The target is a bacterial type II toxin-antitoxin system toxin of the RelE/ParE family.

Target sequence: MKVTLHPAAEQDVHEAAAFYEREGSPIVAARFVAEFKRLAALLLEHPDIGSPRSNGQRGFAMSVFPYTVVYRVIADEVRILVVKHDSKRPGFGGRRA

Starting nanobody, numbered sequentially along the chain: QVQLQESGGGLVQPGGSLRLSCAASGFTVGDAIMSWVRQAPGEGREWVSVILLNTDSTYYVDSVKGRFTIARDNVKNTLYLLMDSLKSDDTAVYYCAKLPLYPGEGGGTYWGQGTQVTVSS

A model of the two together, with the target as the first chain:
Amino acid sequence: MKVTLHPAAEQDVHEAAAFYEREGSPIVAARFVAEFKRLAALLLEHPDIGSPRSNGQRGFAMSVFPYTVVYRVIADEVRILVVKHDSKRPGFGGRRA
Amino acid sequence: QVQLQESGGGLVQPGGSLRLSCAASGFTVGDAIMSWVRQAPGEGREWVSVILLNTDSTYYVDSVKGRFTIARDNVKNTLYLLMDSLKSDDTAVYYCAKLPLYPGEGGGTYWGQGTQVTVSS
């Protein structure tokens, strides 16, 4: 079992970290990345912990940031598809595979 | 109408202590990412401490770690900075800040007016 990021999800993480660095501080940006990595490891260990969504996807909210990680379990892989803040529309990034 | 008002600054000798307060209105401090930022004369602003959502996620710049403590009181809707073992290098105007949670929240970062801390030998 491994965890992978869709290229667009990689960009989602980069954009969020850049936002916090600009508007918050390098401290906040570093914590966002660390929390994302912690969550990715958690999903690898417990792939069913997220709430079911349409199209076989699952969502899991970050605990200290208003972001949700959307992912899919494919055979031996947890594939992270979207990392979005909660003000985005529910279907944002839903066509990513 | 987000408003932040700092207080508790003053003149203190090296090794002394101060407690800064930031009274907040227009939002609940427990629902926001809050920080303390300082600006020494002739320098840019330096992020000193941050407290994230859900209470006990607190972080500090290395120069103040172990000496300063950020805390909040949701009943009084107030953010605190407890400063111990003060040094002359801590002399600055200290600002309370409410950070935006995500792009598009509106208004960006909100700042208080600042409170002067002077550590004089």
């Amino acid at each position: 079992m491994k965890v992978t990021l869709h290229p667009a999800a990689e960009q989602d993480v980069h954009e969020a970290a850049a936002f916090y660095e600009r508007e918050g501080s390098p401290i906040v940006a570093a914590r966002f990345v660390a929390e994302f990595k912690r969550l990715a490891a958690l999903l690898l260990e417990h792939p069913d912990i997220g709430s079911p969504r349409s199209n076989g996807q699952r969502g899991f909210a970050m605990s200290v940031f208003p972001y949700t990680v959307v992912y899919r379990v494919i055979a031996d892989e947890v594939r992270i598809l979207v990392v979005k803040h909660d003000s985005k529309r529910p279907g944002f990034g839903g066509r990513r595979a | 109408q987000v408003q932040l008002q700092e207080s508790g600054g003053g003149l203190v000798q090296p090794g002394g202590s101060l407690r800064l307060s930031c009274a907040a209105s227009g939002f609940t401090v427990g629902d926001a990412i809050m920080s303390w930022v300082r600006q020494a004369p002739g320098e840019g602003r330096e992020w000193v401490s941050v407290i994230l959502l859900n209470t006990d996620s607190t972080y500090y710049v290395d120069s103040v770690k172990g000496r300063f403590t950020i805390a909040r009181d949701n009943v009084k809707n107030t953010l605190y900075l407890l400063m111990d073992s003060l040094k002359s290098d801590d002399t600055a105007v200290y600002y309370c800040a409410k950070l935006p949670l995500y792009p598009g929240e509106g208004g960006g970062t909100y700042w208080g007016q600042g409170t002067q801390v002077t550590v004089s030998s």

All structures and binding outcomes described here are computed, and none has experimental support.

## Valine 50 to isoleucine

Changing valine 50 to isoleucine in the binder's CDR2 improves predicted affinity. Both side chains lie against Ile27 and Val28 of a target helix, which the extra methyl group may fit more closely. Nearby, binder Trp47 trades a hydrogen bond to the target's Gly24 backbone for contact with Ile27, binder Ser57 reaches target Val64, and binder Tyr59 stops packing against target Arg31. This mutant becomes the parent.

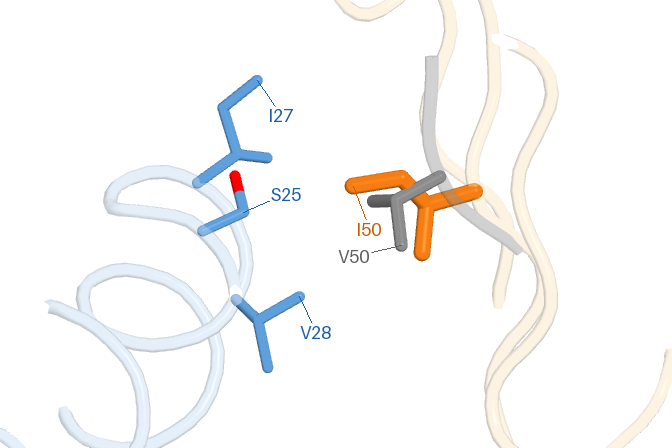
Valine 50 (gray) to isoleucine (orange), with target Ser25, Ile27 and Val28 in blue. Here and below, any dashes link polar atoms that lie close in one sampled model; the description keeps to bonds found in a majority of the models.

## Isoleucine 50 to tryptophan

In this model, isoleucine 50 to tryptophan leaves the binder far worse at binding. No reliable bound arrangement emerges, plausibly because the indole cannot fit where isoleucine meets target Ile27 and Val28.

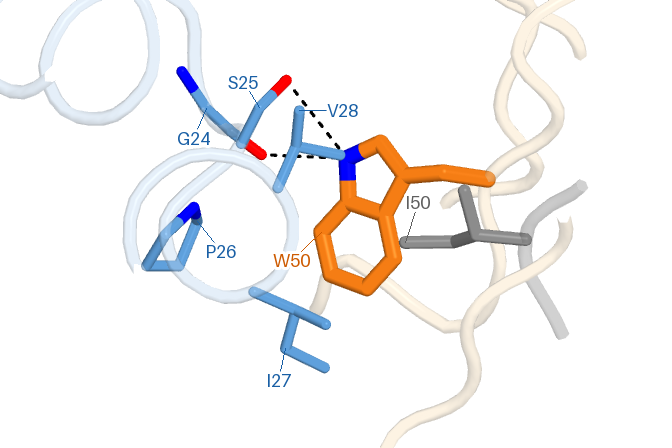
Isoleucine 50 to tryptophan, beside target Gly24 through Val28.

## Leucine 52 to tyrosine

The binder's CDR2 is changed by leucine 52 to tyrosine, and a large enhancement of predicted binding follows. Tyrosine keeps leucine's contacts with target Arg31, Val64 and Phe65 and adds Val28, which binder Leu99 now also touches. The broad ring appears well suited to bridging the target's helix and its hydrophobic loop. The new parent carries both Ile50 and Tyr52.

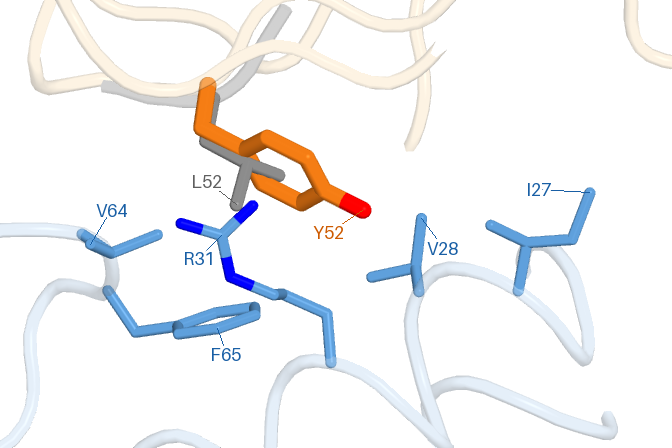
Leucine 52 to tyrosine, among target Val28, Arg31, Val64 and Phe65.

## Leucine 99 to histidine

With leucine 99 to histidine in CDR3, the binder is predicted to grip the target far less well. Leucine rests on target Gly24 and Val28, whereas histidine retains only Gly24, and binder Pro100 loses its own contact with that glycine. A polar ring probably suits this nonpolar patch poorly, and a new backbone hydrogen bond between binder Leu53 and target Val64 does not compensate.

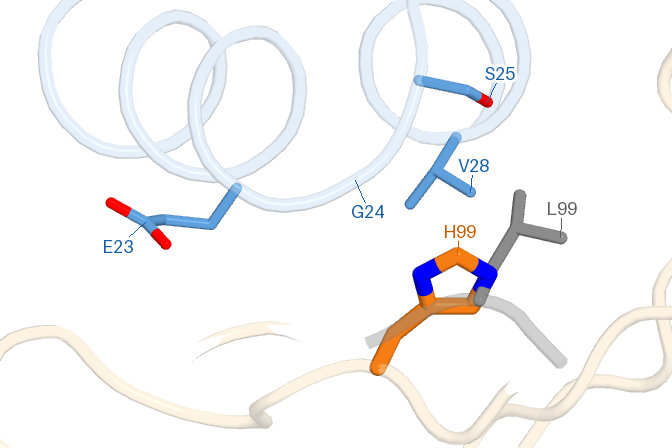
Leucine 99 to histidine, near target Gly24 and Val28.

## Proline 100 to asparagine

The proline 100 to asparagine mutant is computed to bind much less strongly than the parent. This CDR3 proline nestles against target Phe19, Glu23 and Gly24, while asparagine only grazes the helix, suggesting that an amide cannot replace the nonpolar ring. Binder Trp47 and Ile50 also lose target Ile27 and Val28, respectively, although binder Leu53 gains a backbone hydrogen bond to target Val64.

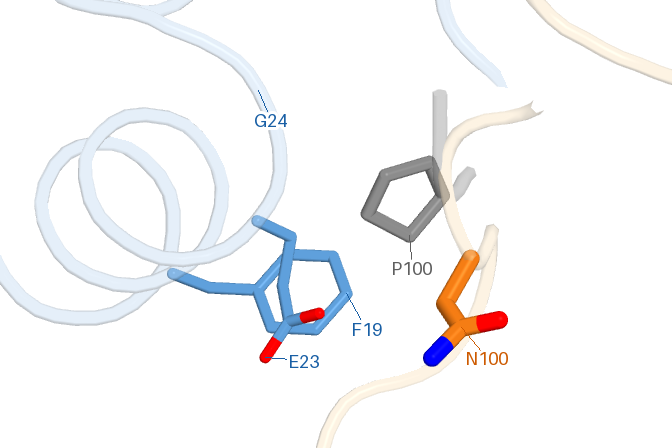
Proline 100 to asparagine, with target Phe19, Glu23 and Gly24.

## Isoleucine 50 to leucine

Changing isoleucine 50 to leucine sharply worsens predicted affinity, and the binder can no longer be placed with confidence. Since the two residues are isomers, shape is the likely cause: target Ile27 and Val28 may favor the branching near the backbone that isoleucine and valine share.

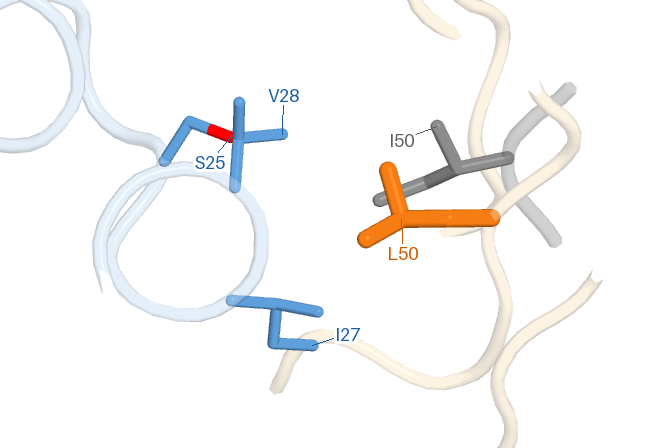
Isoleucine 50 to leucine, beside target Ser25, Ile27 and Val28.

## Proline 100 to methionine

As modelled, proline 100 to methionine makes the nanobody a much poorer binder. Methionine still meets target Phe19 and Glu23 but misses Gly24. Hydrophobicity alone seems insufficient, perhaps because proline also restrains the CDR3 backbone.

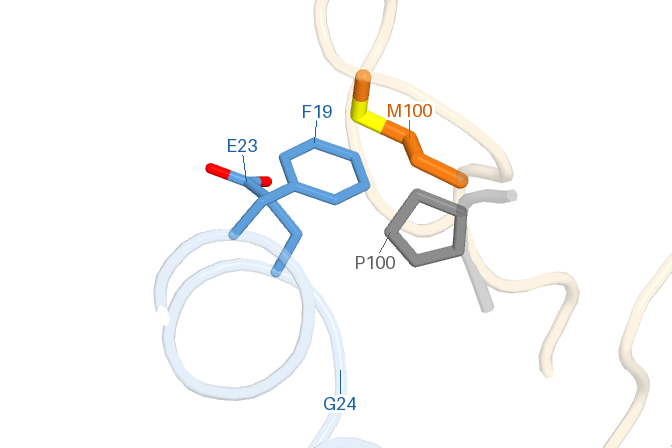
Proline 100 to methionine, near target Phe19, Glu23 and Gly24.

## Tyrosine 59 to asparagine

The substitution tyrosine 59 to asparagine in CDR2 brings a severe impairment of predicted binding. Asparagine keeps tyrosine's contact with target Ile27, and both it and the backbone of binder Thr58 form hydrogen bonds to target Arg31. However, binder Leu99 loses target Val28 and binder Pro100 loses target Gly24. The added polar bonds apparently count for less than the aromatic ring and the lost packing.

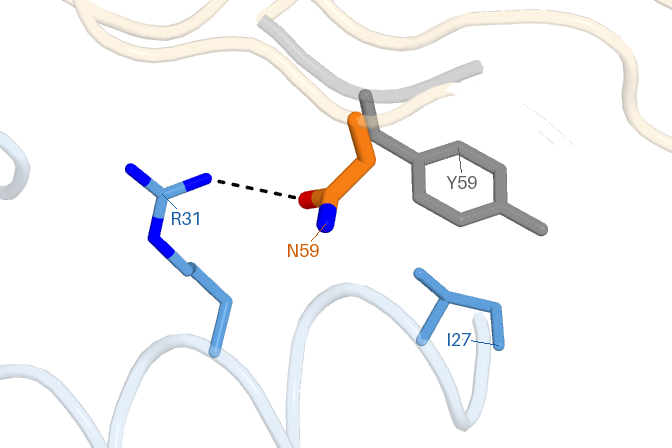
Tyrosine 59 to asparagine, with target Ile27 and Arg31.

## Tyrosine 59 to methionine

With tyrosine 59 to methionine, the binder's modelled grip weakens. Both residues touch target Ile27, so the contacts do not explain the decline, though a flexible chain may cover that residue less well than a ring.

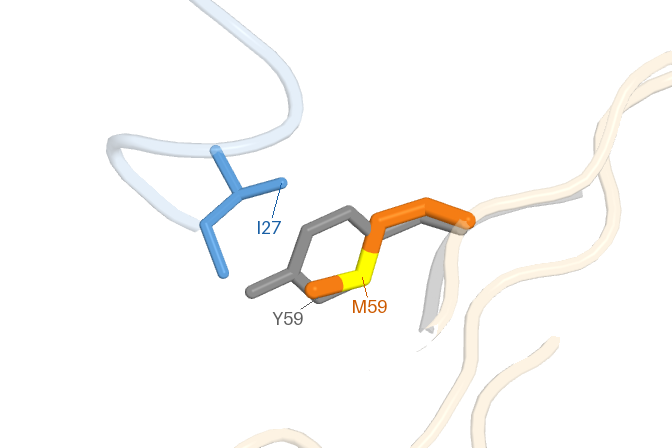
Tyrosine 59 to methionine, beside target Ile27.

## Leucine 99 to methionine

The leucine 99 to methionine mutant is expected to bind less strongly than the parent. Methionine preserves the contacts with target Gly24 and Val28, but these two residues lose binder Pro100 and Ile50, respectively. Leucine's shape may therefore help its neighbors to pack.

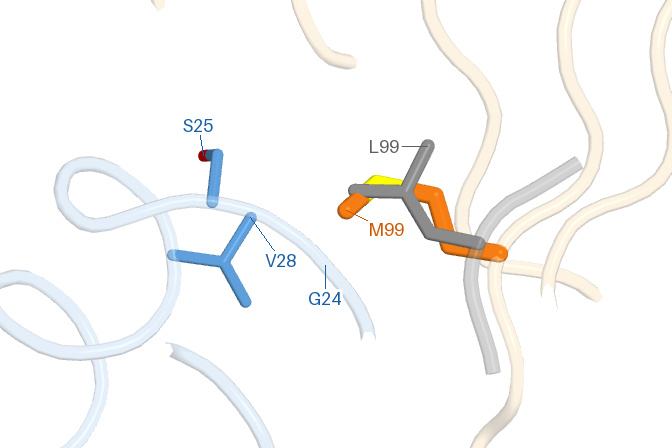
Leucine 99 to methionine, near target Gly24, Ser25 and Val28.

## Leucine 99 to tryptophan

Changing leucine 99 to tryptophan greatly lowers predicted affinity. The modelled complex is too uncertain to interpret, but the indole may be too bulky for leucine's place against target Gly24 and Val28.

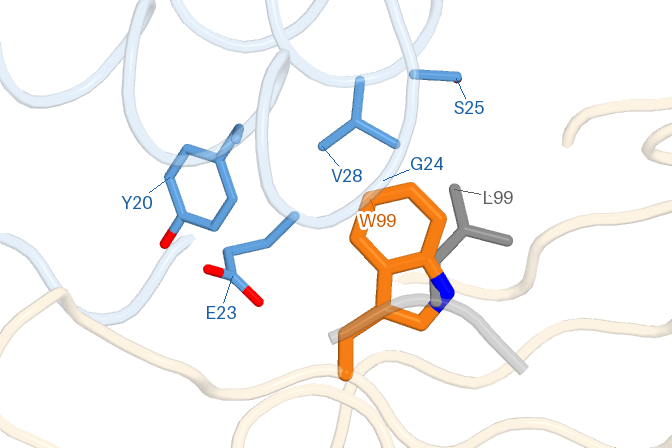
Leucine 99 to tryptophan, among target Tyr20, Glu23, Gly24 and Val28.

## Proline 100 to valine

In the model, proline 100 to valine leaves binding far weaker. Like methionine, valine holds target Phe19 and Glu23 and gives up Gly24. That even a compact nonpolar residue falls short points to a need for proline's particular geometry.

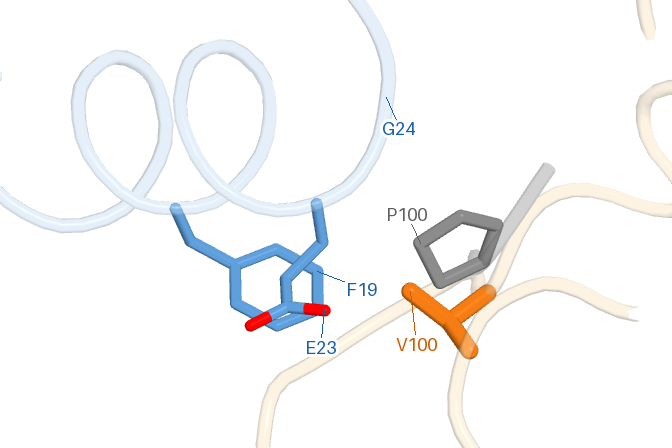
Proline 100 to valine, with target Phe19, Glu23 and Gly24.

## Leucine 99 to tyrosine

The binder is changed by leucine 99 to tyrosine, and predicted binding is impaired. Tyrosine gives up the packing against target Gly24 and Val28 and merely brushes Glu23 and Ser25. Binder Pro100 and Pro103 lose target Gly24 and His85, respectively, suggesting that the disturbance spreads along CDR3.

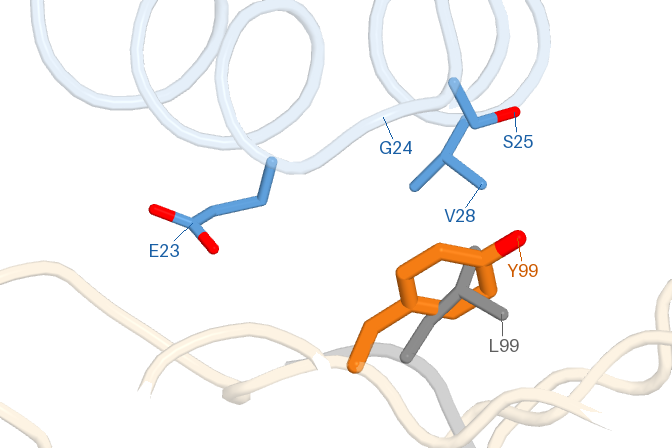
Leucine 99 to tyrosine, near target Glu23, Gly24, Ser25 and Val28.

## Leucine 99 to serine

With leucine 99 to serine, the binder is predicted to hold the target less firmly. Serine makes only glancing contact with target Glu23 and Gly24, and binder Pro100 again loses Gly24. This small polar side chain is probably too short to reach target Val28.

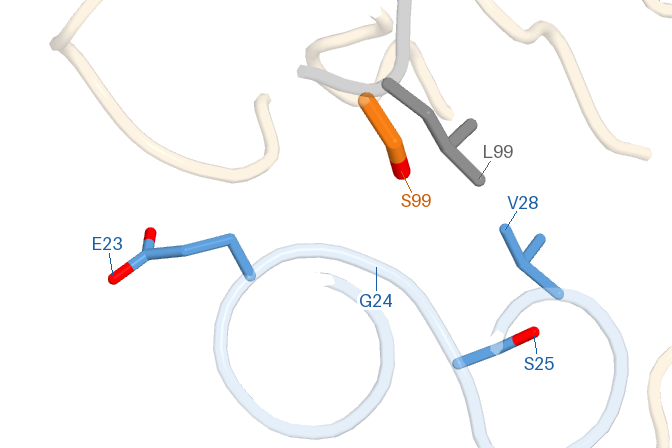
Leucine 99 to serine, beside target Glu23, Gly24 and Val28.

## Serine 57 to tryptophan

The serine 57 to tryptophan mutant, altered in CDR2, is computed to bind far less strongly than the parent. Serine forms a hydrogen bond to target Arg31 and touches Val64. Tryptophan spreads across target Arg31, Glu35 and Val64 but forfeits that bond, so the lost polar interaction, the added bulk or both may be responsible.

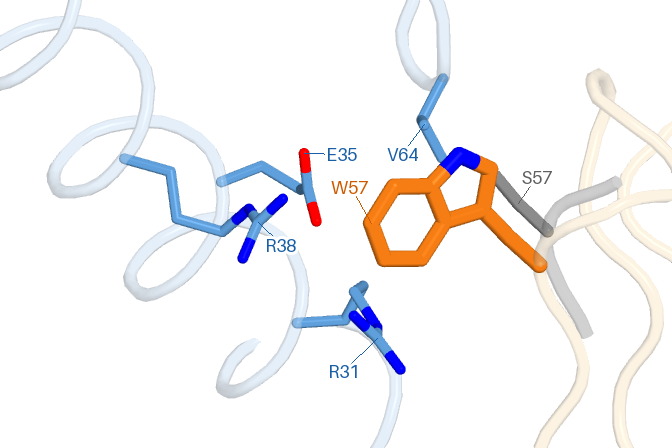
Serine 57 to tryptophan, among target Arg31, Glu35, Arg38 and Val64.

## Tyrosine 59 to isoleucine

Changing tyrosine 59 to isoleucine causes a steep fall in predicted affinity. There is no dependable complex from which to read contacts. A short, branched side chain may be unable to reproduce the flat surface that tyrosine offers target Ile27.

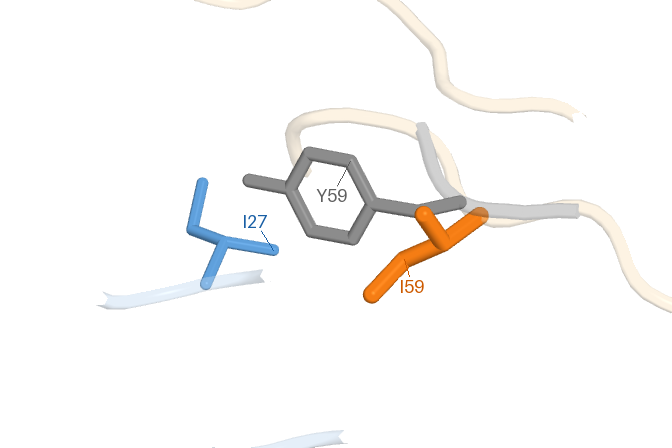
Tyrosine 59 to isoleucine, with target Ile27.

## Proline 103 to tryptophan

In this model, proline 103 to tryptophan in CDR3 makes binding much worse. Proline lies against target Phe19 and His85, whereas tryptophan packs only against Phe19, with its backbone forming hydrogen bonds to target Tyr67 and His85. Binder Tyr102 also gains contact with that tyrosine. These additions seem not to repay the loss of proline's compact fit and rigidity.

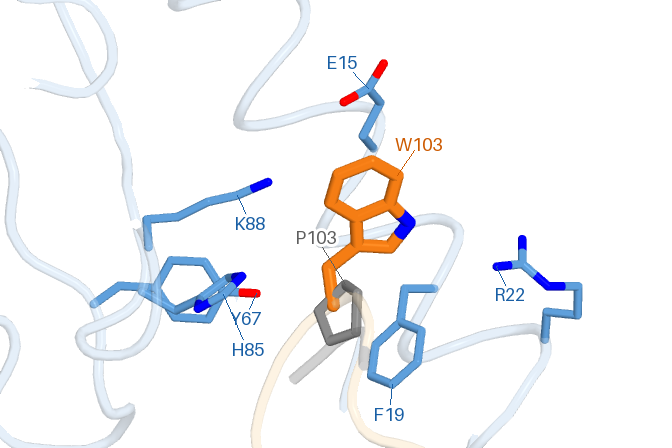
Proline 103 to tryptophan, near target Phe19, Tyr67 and His85.

## Threonine 109 to histidine

The substitution threonine 109 to histidine in CDR3 brings a large impairment of predicted binding. Threonine forms a hydrogen bond to the backbone of target Glu23, a residue that histidine scarcely reaches. Binder Pro100 and Pro103 also lose target Gly24 and His85, respectively, so the bond may help to seat the loop.

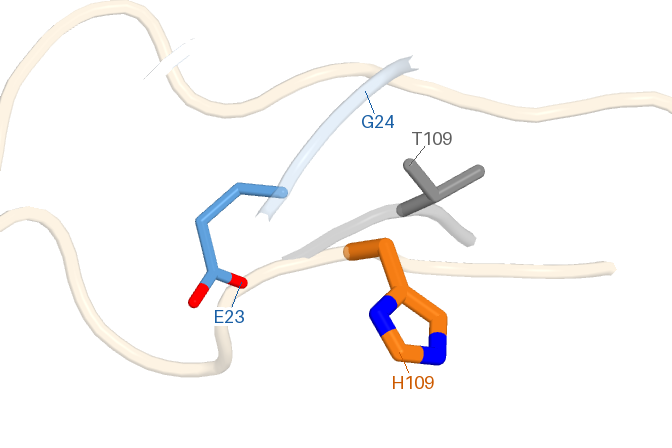
Threonine 109 to histidine, beside target Glu23 and Gly24.

## Asparagine 54 to histidine

With asparagine 54 to histidine in CDR2, the predicted grip is about the same. Asparagine only skims target Ser63, and histidine lightly touches Ser63 and Val64, consistent with a position at the rim of the interface. The parent is retained.

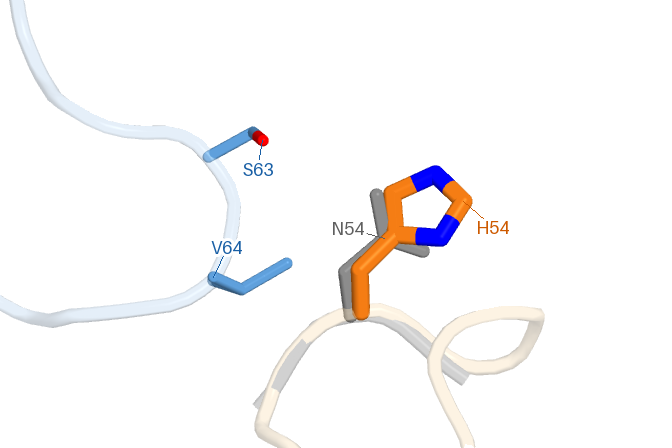
Asparagine 54 to histidine, with target Ser63 and Val64.

## What the predictions favor

The best design combines valine 50 to isoleucine with leucine 52 to tyrosine. It is predicted to bind far better than the starting nanobody, and its interface is modelled with moderate confidence.

Final sequence: QVQLQESGGGLVQPGGSLRLSCAASGFTVGDAIMSWVRQAPGEGREWVSIIYLNTDSTYYVDSVKGRFTIARDNVKNTLYLLMDSLKSDDTAVYYCAKLPLYPGEGGGTYWGQGTQVTVSS

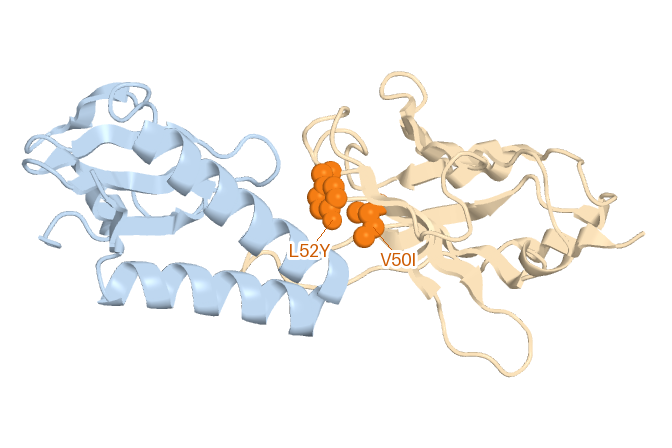
The final complex, with the target pale blue, the binder pale orange and the substituted Ile50 and Tyr52 side chains as orange spheres.

The predictions favor closely fitted nonpolar packing against target Ile27 and Val28 and the loop bearing Val64 and Phe65. In the binder, this means isoleucine at 50, tyrosine at 52 to span helix and loop, and tyrosine at 59, supported by Ile33, Trp47 and Leu53. In CDR3, they favor Leu99 against target Gly24 and Val28, and prolines at 100 and 103 against target Phe19. Small hydroxyl side chains are preferred at binder positions 57 and 109, where they form hydrogen bonds to target Arg31 and the Glu23 backbone, respectively, while position 54 tolerates histidine.

The predictions disfavor tryptophan at binder positions 50, 57, 99 and 103, and every tested replacement of Tyr59, Leu99 or Pro100. Even a conservative exchange can be costly where shape matters, and extra hydrogen bonds do not rescue the mutants that give up close packing.